Q: The target is an ArsR family transcriptional regulator from Anoxynatronum.

Target sequence: MPHNSDNTTMIQLQQAADLLKAMGHPVRLCILKRLTDRGVTNVQQLQHCLSVPQSTVSQHLAVLRNAGIIQGQRQGLEIHYQIIHPQVPALIHQLQLSMNDDSSP

Starting minibinder: MSKEMEEKWEKLDELSEKFGDFVDEAIKELKKALKEGISEEEIRELVDEIAKMFLELAKEMFKEAQKI

Predicted structure:
Amino acid sequence: MPHNSDNTTMIQLQQAADLLKAMGHPVRLCILKRLTDRGVTNVQQLQHCLSVPQSTVSQHLAVLRNAGIIQGQRQGLEIHYQIIHPQVPALIHQLQLSMNDDSSP
Amino acid sequence: MSKEMEEKWEKLDELSEKFGDFVDEAIKELKKALKEGISEEEIRELVDEIAKMFLELAKEMFKEAQKI
Repeated sequence: MPHNSDNTTMIQLQQAADLLKAMGHPVRLCILKRLTDRGVTNVQQLQHCLSVPQSTVSQHLAVLRNAGIIQGQRQGLEIHYQIIHPQVPALIHQLQLSMNDDSSP
Repeated sequence: MSKEMEEKWEKLDELSEKFGDFVDEAIKELKKALKEGISEEEIRELVDEIAKMFLELAKEMFKEAQKI
């Protein structure tokens, strides 16, 4: 008697854990918020807005890219990044909405 | 980079590690619950509790991200 639904659920849980851990850094959350707000950005804009070294931005972009959350596309001498994971913009938006609700007594 | 800046970056990394540890533990609890065959109602309650704790940790991390 096969129990394929249990195996699929375990795989989906592990995939969700991997996604959350890839998002789970203050710098990476800032990158994702900017991408959610602006749609597309490049490394220079991220460095300027975040006041972090280029090597730090590049390391966090690599984590997000390797997790399948963002994609870079070369445009001449620049690389433009955008979110490609369908659930990530909604997750970022829900985090922002939840922070606003804390103002209730 | 100054020593103050290095300590700030180390704190951000520590928050990320704390968050990752929570995610690992939460997934381990969900996997164990699924293997033990608890009811759908009990699974739903566990997921709801984990989601609330996840949201709290994510809010803390997002607040620190806004200080950058």

A: The structures and binding effects discussed here are all predicted, not measured.

Q: The first design is G20T/K31F/F62L. In the binder's first helix, G20 grazes target K21, while K31 lies against target M10 and hydrogen-bonds to Q14. In its second, F62 meets target L29, K33, Q96 and M99. What happens?

A: The combination is predicted to be beneficial and becomes the best design so far. T20 rests on target K21, F31 covers M10 and L13, and L62 fits among L29, C30, L95 and M99. Added nonpolar contact probably helps, though no single substitution can take the credit.

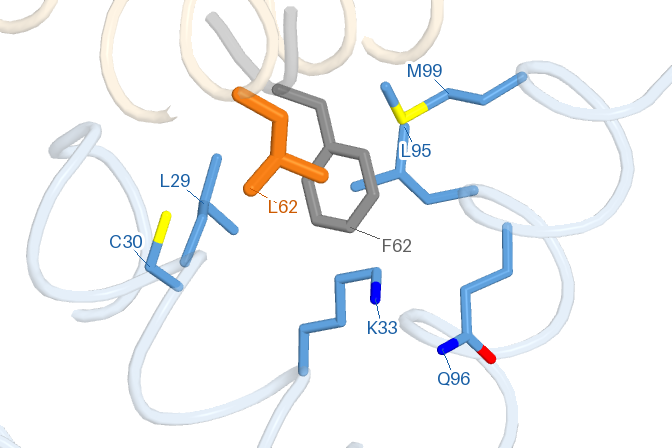
F62L near target L29, C30, L95 and M99, with the old side chain gray, the new one orange and target residues blue. Each close-up shows one of several predicted models, with close polar atoms joined by dashes; the discussion ignores those that don't recur across predictions.

Q: What about L12A/K63R/A65G? Binder L12 and A65 both touch target P26, and K63 brushes M99.

A: This is predicted to be neutral and is not kept. A12 still reaches target P26, and R63 forms a salt bridge with D102, but G65 makes little contact. Gains and losses may cancel.

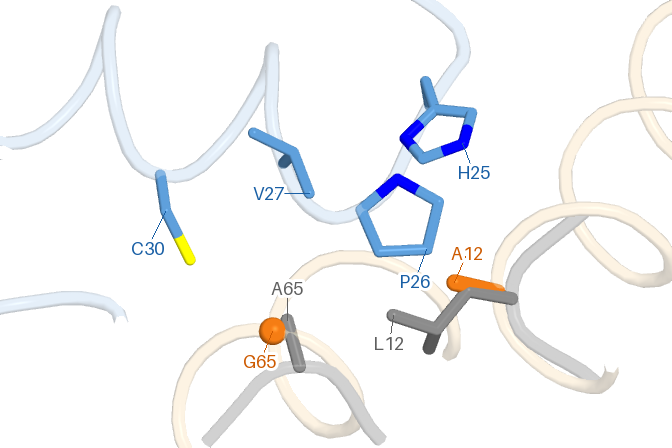
L12A and A65G around target P26, V27 and C30.

Q: And L12A/D21R/E64H? Binder L12 touches target P26, while D21 and E64 have no steady partner.

A: Predicted to be beneficial, this becomes the best design so far. H64 joins A12 against target P26, and R21 stays out of contact. The histidine ring may help cover the proline, although its effect is not isolated.

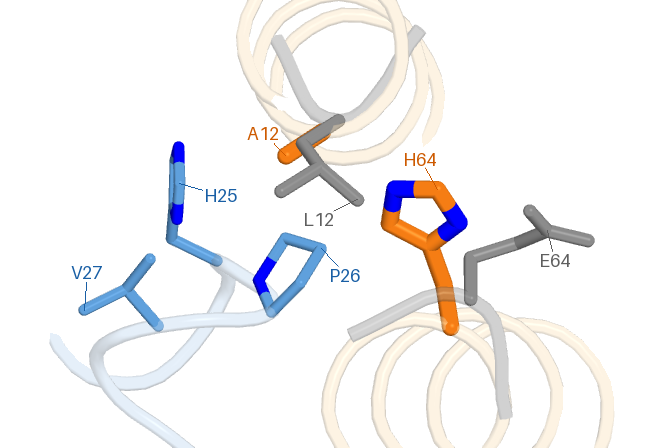
L12A and E64H near target H25, P26 and V27.

Q: In F19Y/D24F/K59D, binder F19 starts against target L20 and G24, and D24 pairs with K21. K59 touches target L95, S98 and M99, hydrogen-bonding to S98.

A: The change is predicted to be strongly deleterious. No reliable pose emerges, so the new contacts are unknown. Losing a salt bridge and putting polar or acidic groups beside nonpolar surfaces are plausible causes.

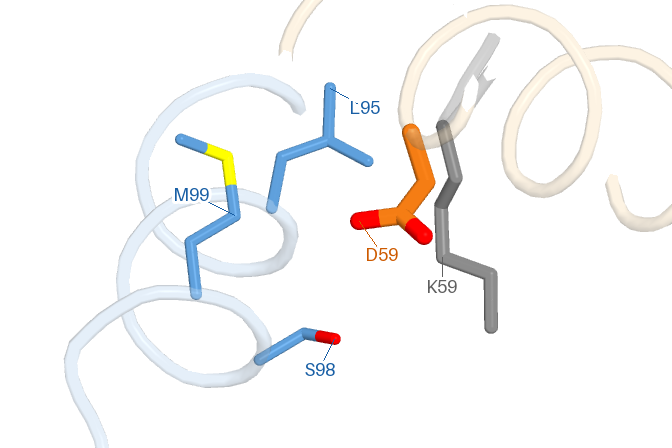
K59D with target L95, S98 and M99.

Q: How does V23N/F54I/A65E fare? Binder V23 touches target A17 and K21, F54 touches L20, and A65 touches P26 and C30.

A: It is predicted to be neutral and is set aside. N23 hydrogen-bonds to the backbone of target A17, I54 keeps L20, and E65 adds V27. These sites appear to tolerate some variation.

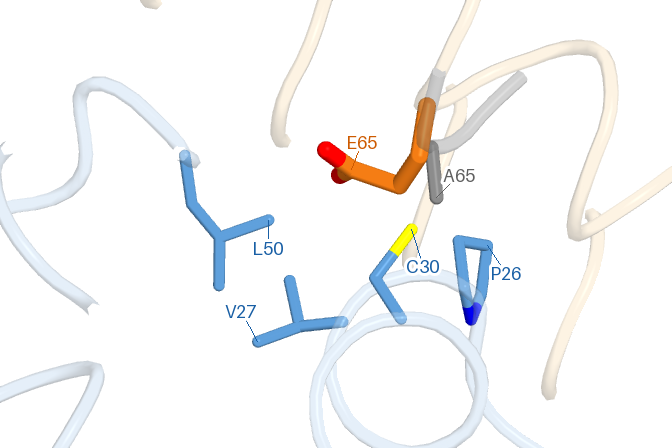
A65E beside target P26, V27 and C30.

Q: Next is L15A/L34E/L55I. Binder L15 rests on target P26, L34 on T9 and M10, and L55 on L95 and S98.

A: Together they are predicted to be strongly deleterious. A15 hardly reaches target P26, I55 has no steady contact, and E34 keeps M10 but approaches the acidic D6. Thinner packing and charge repulsion probably both contribute.

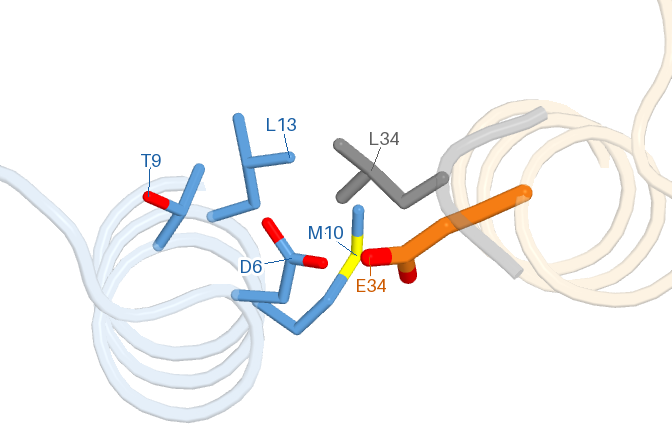
L34E near target D6, T9 and M10.

Q: What of D13N/F31H? Binder D13 hydrogen-bonds to target H25, and F31 covers M10 and L13.

A: The pair is predicted to be deleterious. N13 preserves the hydrogen bond, whereas H31 keeps only target M10. The smaller, more polar ring likely suits this hydrophobic patch less well.

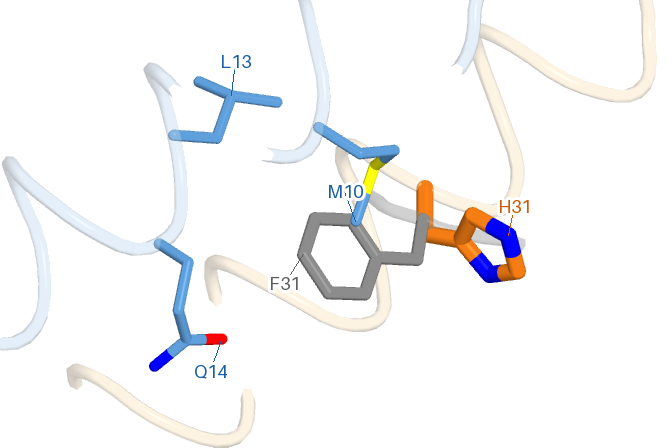
F31H beside target M10, L13 and Q14.

Q: Consider A26G/M61L/I68L. Binder A26 has no steady contact, M61 spans target G24, H25, P26 and L29, and the terminal I68 skims L50 and V52.

A: This design is predicted to be deleterious. L61 loses target H25, L68 remains marginal, and binder L15 slips off target P26. Branched leucine may fit poorly at 61, and G26, still without a partner, may weaken the helix.

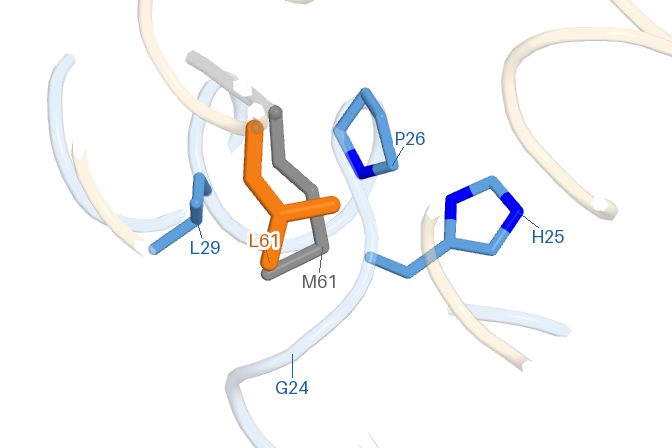
M61L against target G24, H25, P26 and L29.

Q: And D24E/I27T/I68Y? Binder D24 forms a salt bridge with target K21, I27 touches L13 and A17, and I68 skims L50 and V52.

A: The effect is predicted to be neutral, so nothing carries forward. E24 keeps the salt bridge, T27 keeps both partners, and Y68 makes only glancing contact. Preserving the charge at 24 and the branched shape at 27 may suffice.

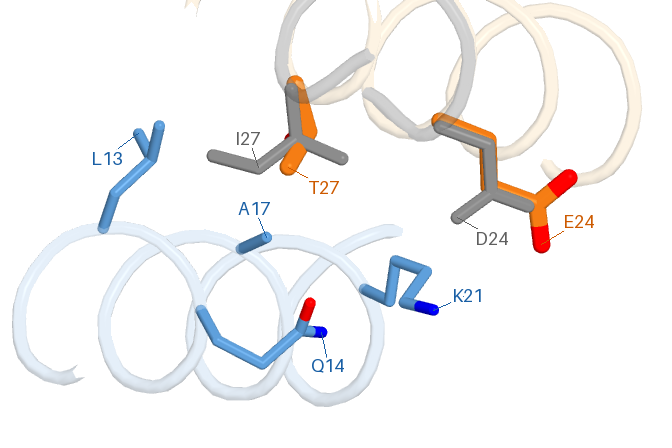
I27T and D24E near target L13, A17 and K21.

Q: What does W9L/A58M do? Binder W9 lies on target V27 and V52, and A58, in the second helix, touches L95.

A: It is predicted to be beneficial and is now the best design so far. L9 touches the target only lightly, but M58 reaches target M23 and L29 as well as L95. Methionine plausibly fills a hydrophobic hollow, though W9L may also contribute.

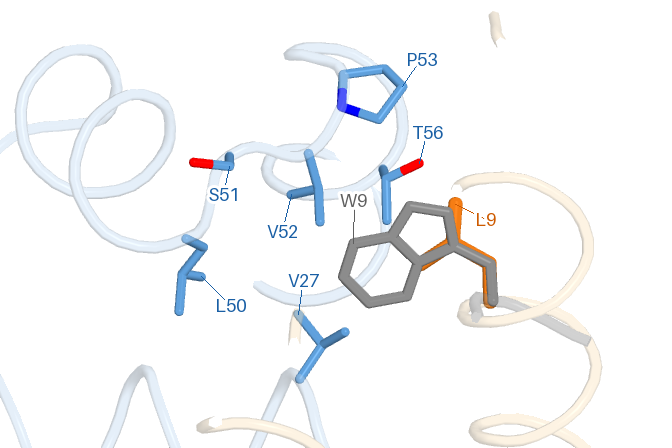
W9L near target V27, V52, P53 and T56.

Q: Then comes L15F/K35R/K63F. Binder L15 touches target P26, K35 touches M10, and K63 touches M99.

A: These substitutions are predicted to be deleterious. F63 retains target M99, but F15 and R35 only graze their partners. The bulkier side chains seem to fit less closely.

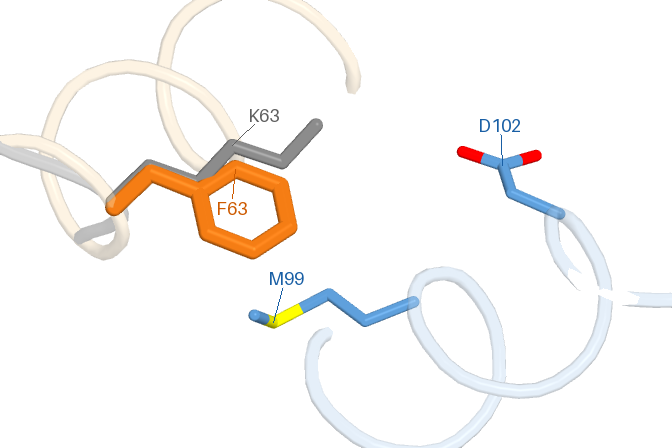
K63F near target M99 and D102.

Q: How about L15F/F31L/K59I? Binder L15 touches target P26, and F31 covers M10 and L13. K59 lies along target L95 and M99, hydrogen-bonds to S98 and pairs with D102.

A: The set is predicted to be deleterious. F15 loses target P26, L31 loses L13, and I59 touches S98 and M99 without either polar interaction. Lysine probably suits 59 because it offers both a nonpolar stem and a charged tip.

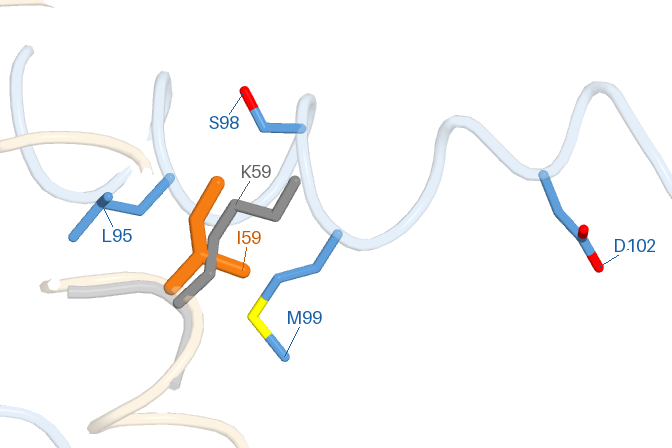
K59I beside target L95, S98, M99 and D102.

Q: In D13E/T20I/Q66M, binder D13 starts hydrogen-bonded to target H25, T20 rests on K21, and Q66 brushes K33 and M99.

A: This one is predicted to be neutral and is not adopted. E13 keeps the hydrogen bond, I20 stays on target K21, and M66 barely reaches M99. The interactions change little, which fits the outcome.

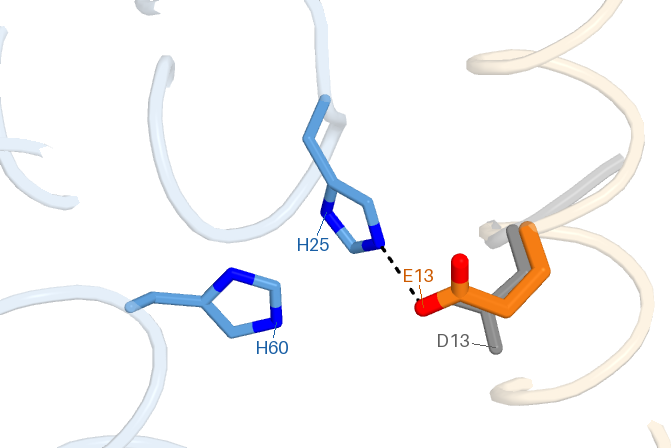
D13E near target H25 and H60.

Q: What about M1V/M58E/I68V? Binder M1 touches target P53, M58 sits among M23, L29 and L95, and I68 skims L50, S51 and V52.

A: The design is predicted to be strongly deleterious, and the pose shifts. E58 meets target L95 and M99 but loses M23 and L29, while both valines make little contact. Binder K59 also loses its salt bridge to target D102. A carboxylate in the hydrophobic hollow is the likeliest cause.

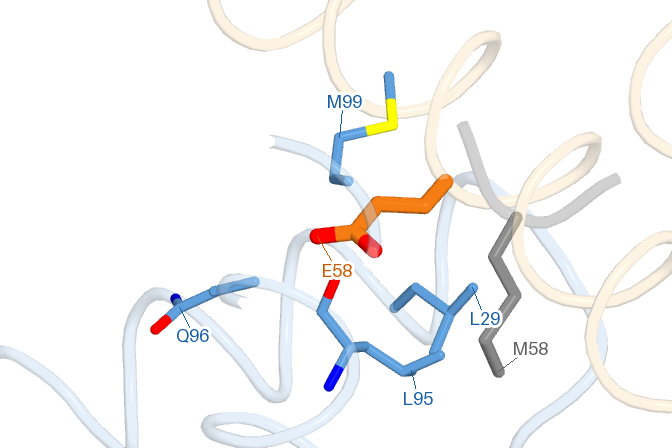
M58E near target L29, L95 and M99, with the old binder laid onto the new pose.

Q: And A12N/D24K/M58A? Binder A12 touches target P26, D24 pairs with K21, and M58 contacts M23, L29 and L95.

A: These are predicted to be strongly deleterious. N12 adds target H25, but K24 forfeits the salt bridge and A58 keeps only L95. Charge reversal beside target K21 and an emptier hollow probably compound each other.

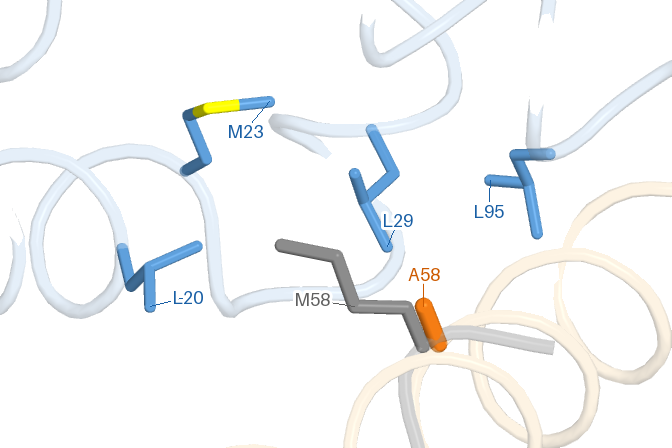
M58A among target L20, M23, L29 and L95.

Q: How does A12I/T20D compare? Binder A12 rests on target P26, and T20 on K21.

A: It is predicted to be deleterious. I12 adds target H25, and D20 touches K21 without a salt bridge. Binder M58 loses target M23 and binder H64 loses target P26, but similar losses are tolerated in some settings, so the contacts do not fully explain the result.

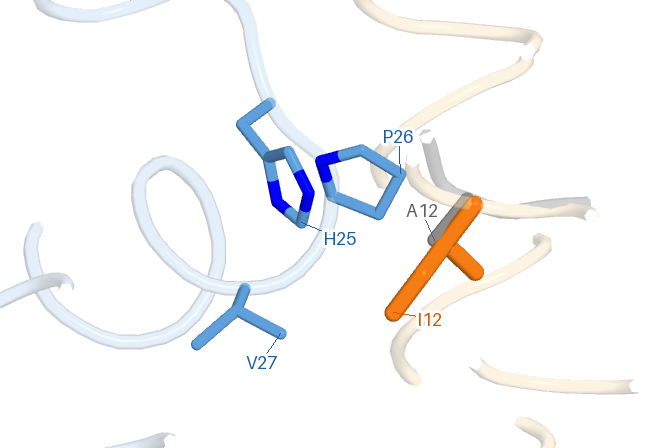
A12I beside target H25, P26 and V27.

Q: Consider E41K/M61Q/I68L. Binder E41 has no steady partner, M61 spans target G24, H25, P26 and L29, and I68 skims L50, S51 and V52.

A: The trio is predicted to be neutral and is not kept. Q61 retains methionine's partners and hydrogen-bonds to the backbone of target G24 and H25. L68 meets target V52, and K41 stays clear. Unlike leucine, glutamine may preserve the slender reach that suits 61.

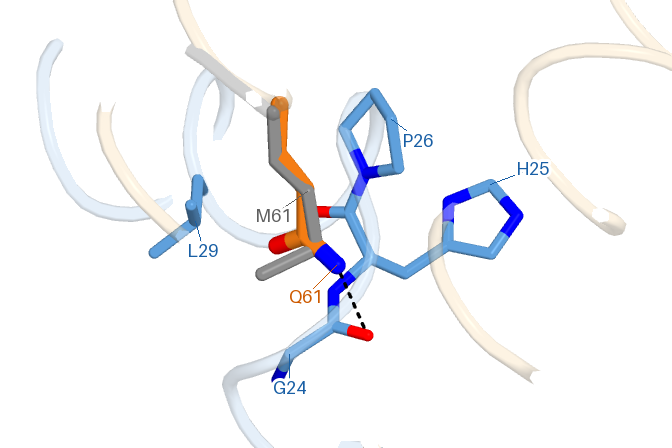
Position 61, changed by M61Q, against target G24, H25, P26 and L29.

Q: What happens with A12F/D13A? Binder A12 touches target P26, and D13 hydrogen-bonds to H25.

A: This is predicted to be neutral and is set aside. F12 spreads over target H25, P26 and V27, while A13 gives up the hydrogen bond. Binder M58 again loses target M23, and binder H64 loses target P26. The ring's broader packing may offset these losses.

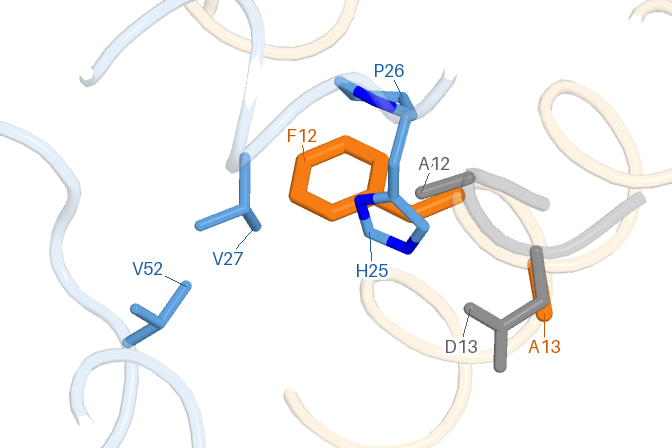
A12F and D13A near target H25, P26 and V27.

Q: Which design is best overall, and what does this target want?

A: The best carries W9L/L12A/G20T/D21R/K31F/A58M/F62L/E64H. It is predicted to be far better than the start, with a confidently modelled interface.

Final sequence: MSKEMEEKLEKADELSEKFTRFVDEAIKELFKALKEGISEEEIRELVDEIAKMFLELMKEMLKHAQKI

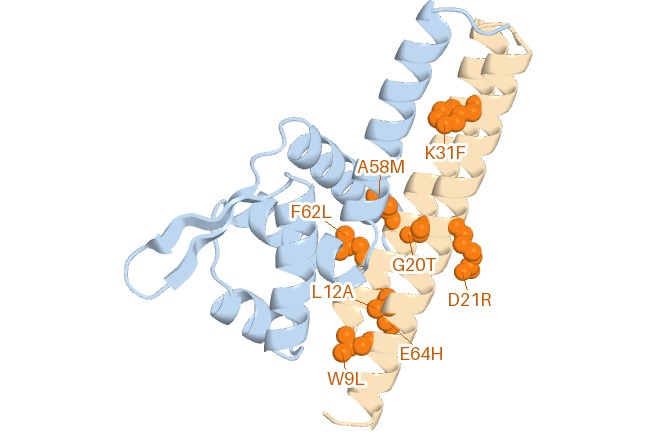
The whole final complex, with the target pale blue, the binder pale orange and side chains that differ from the start as orange spheres.

Substitutions come in groups, so preferences at single positions are inferences. The predictions favor nonpolar coverage from both binder helices. In the first, that means phenylalanine at 31 over target M10 and L13, leucine at 34 by T9 and M10, phenylalanine at 19 on L20, and leucine at 15 on P26. In the second, it means leucine at 55 and 62 and methionine at 58 around target L95, with 58 also reaching M23 and L29. Methionine or glutamine at 61 suits the target's G24 to P26 turn.

They also favor an acid at binder 24 facing target K21, and lysine at 59 facing target S98 and D102. Binder positions 13 and 68 appear more forgiving. The predictions argue against acids at binder 34, 58 or 59, a positive charge at 24, alanine or phenylalanine at 15, smaller side chains at 31 or 58, and glycine at 26.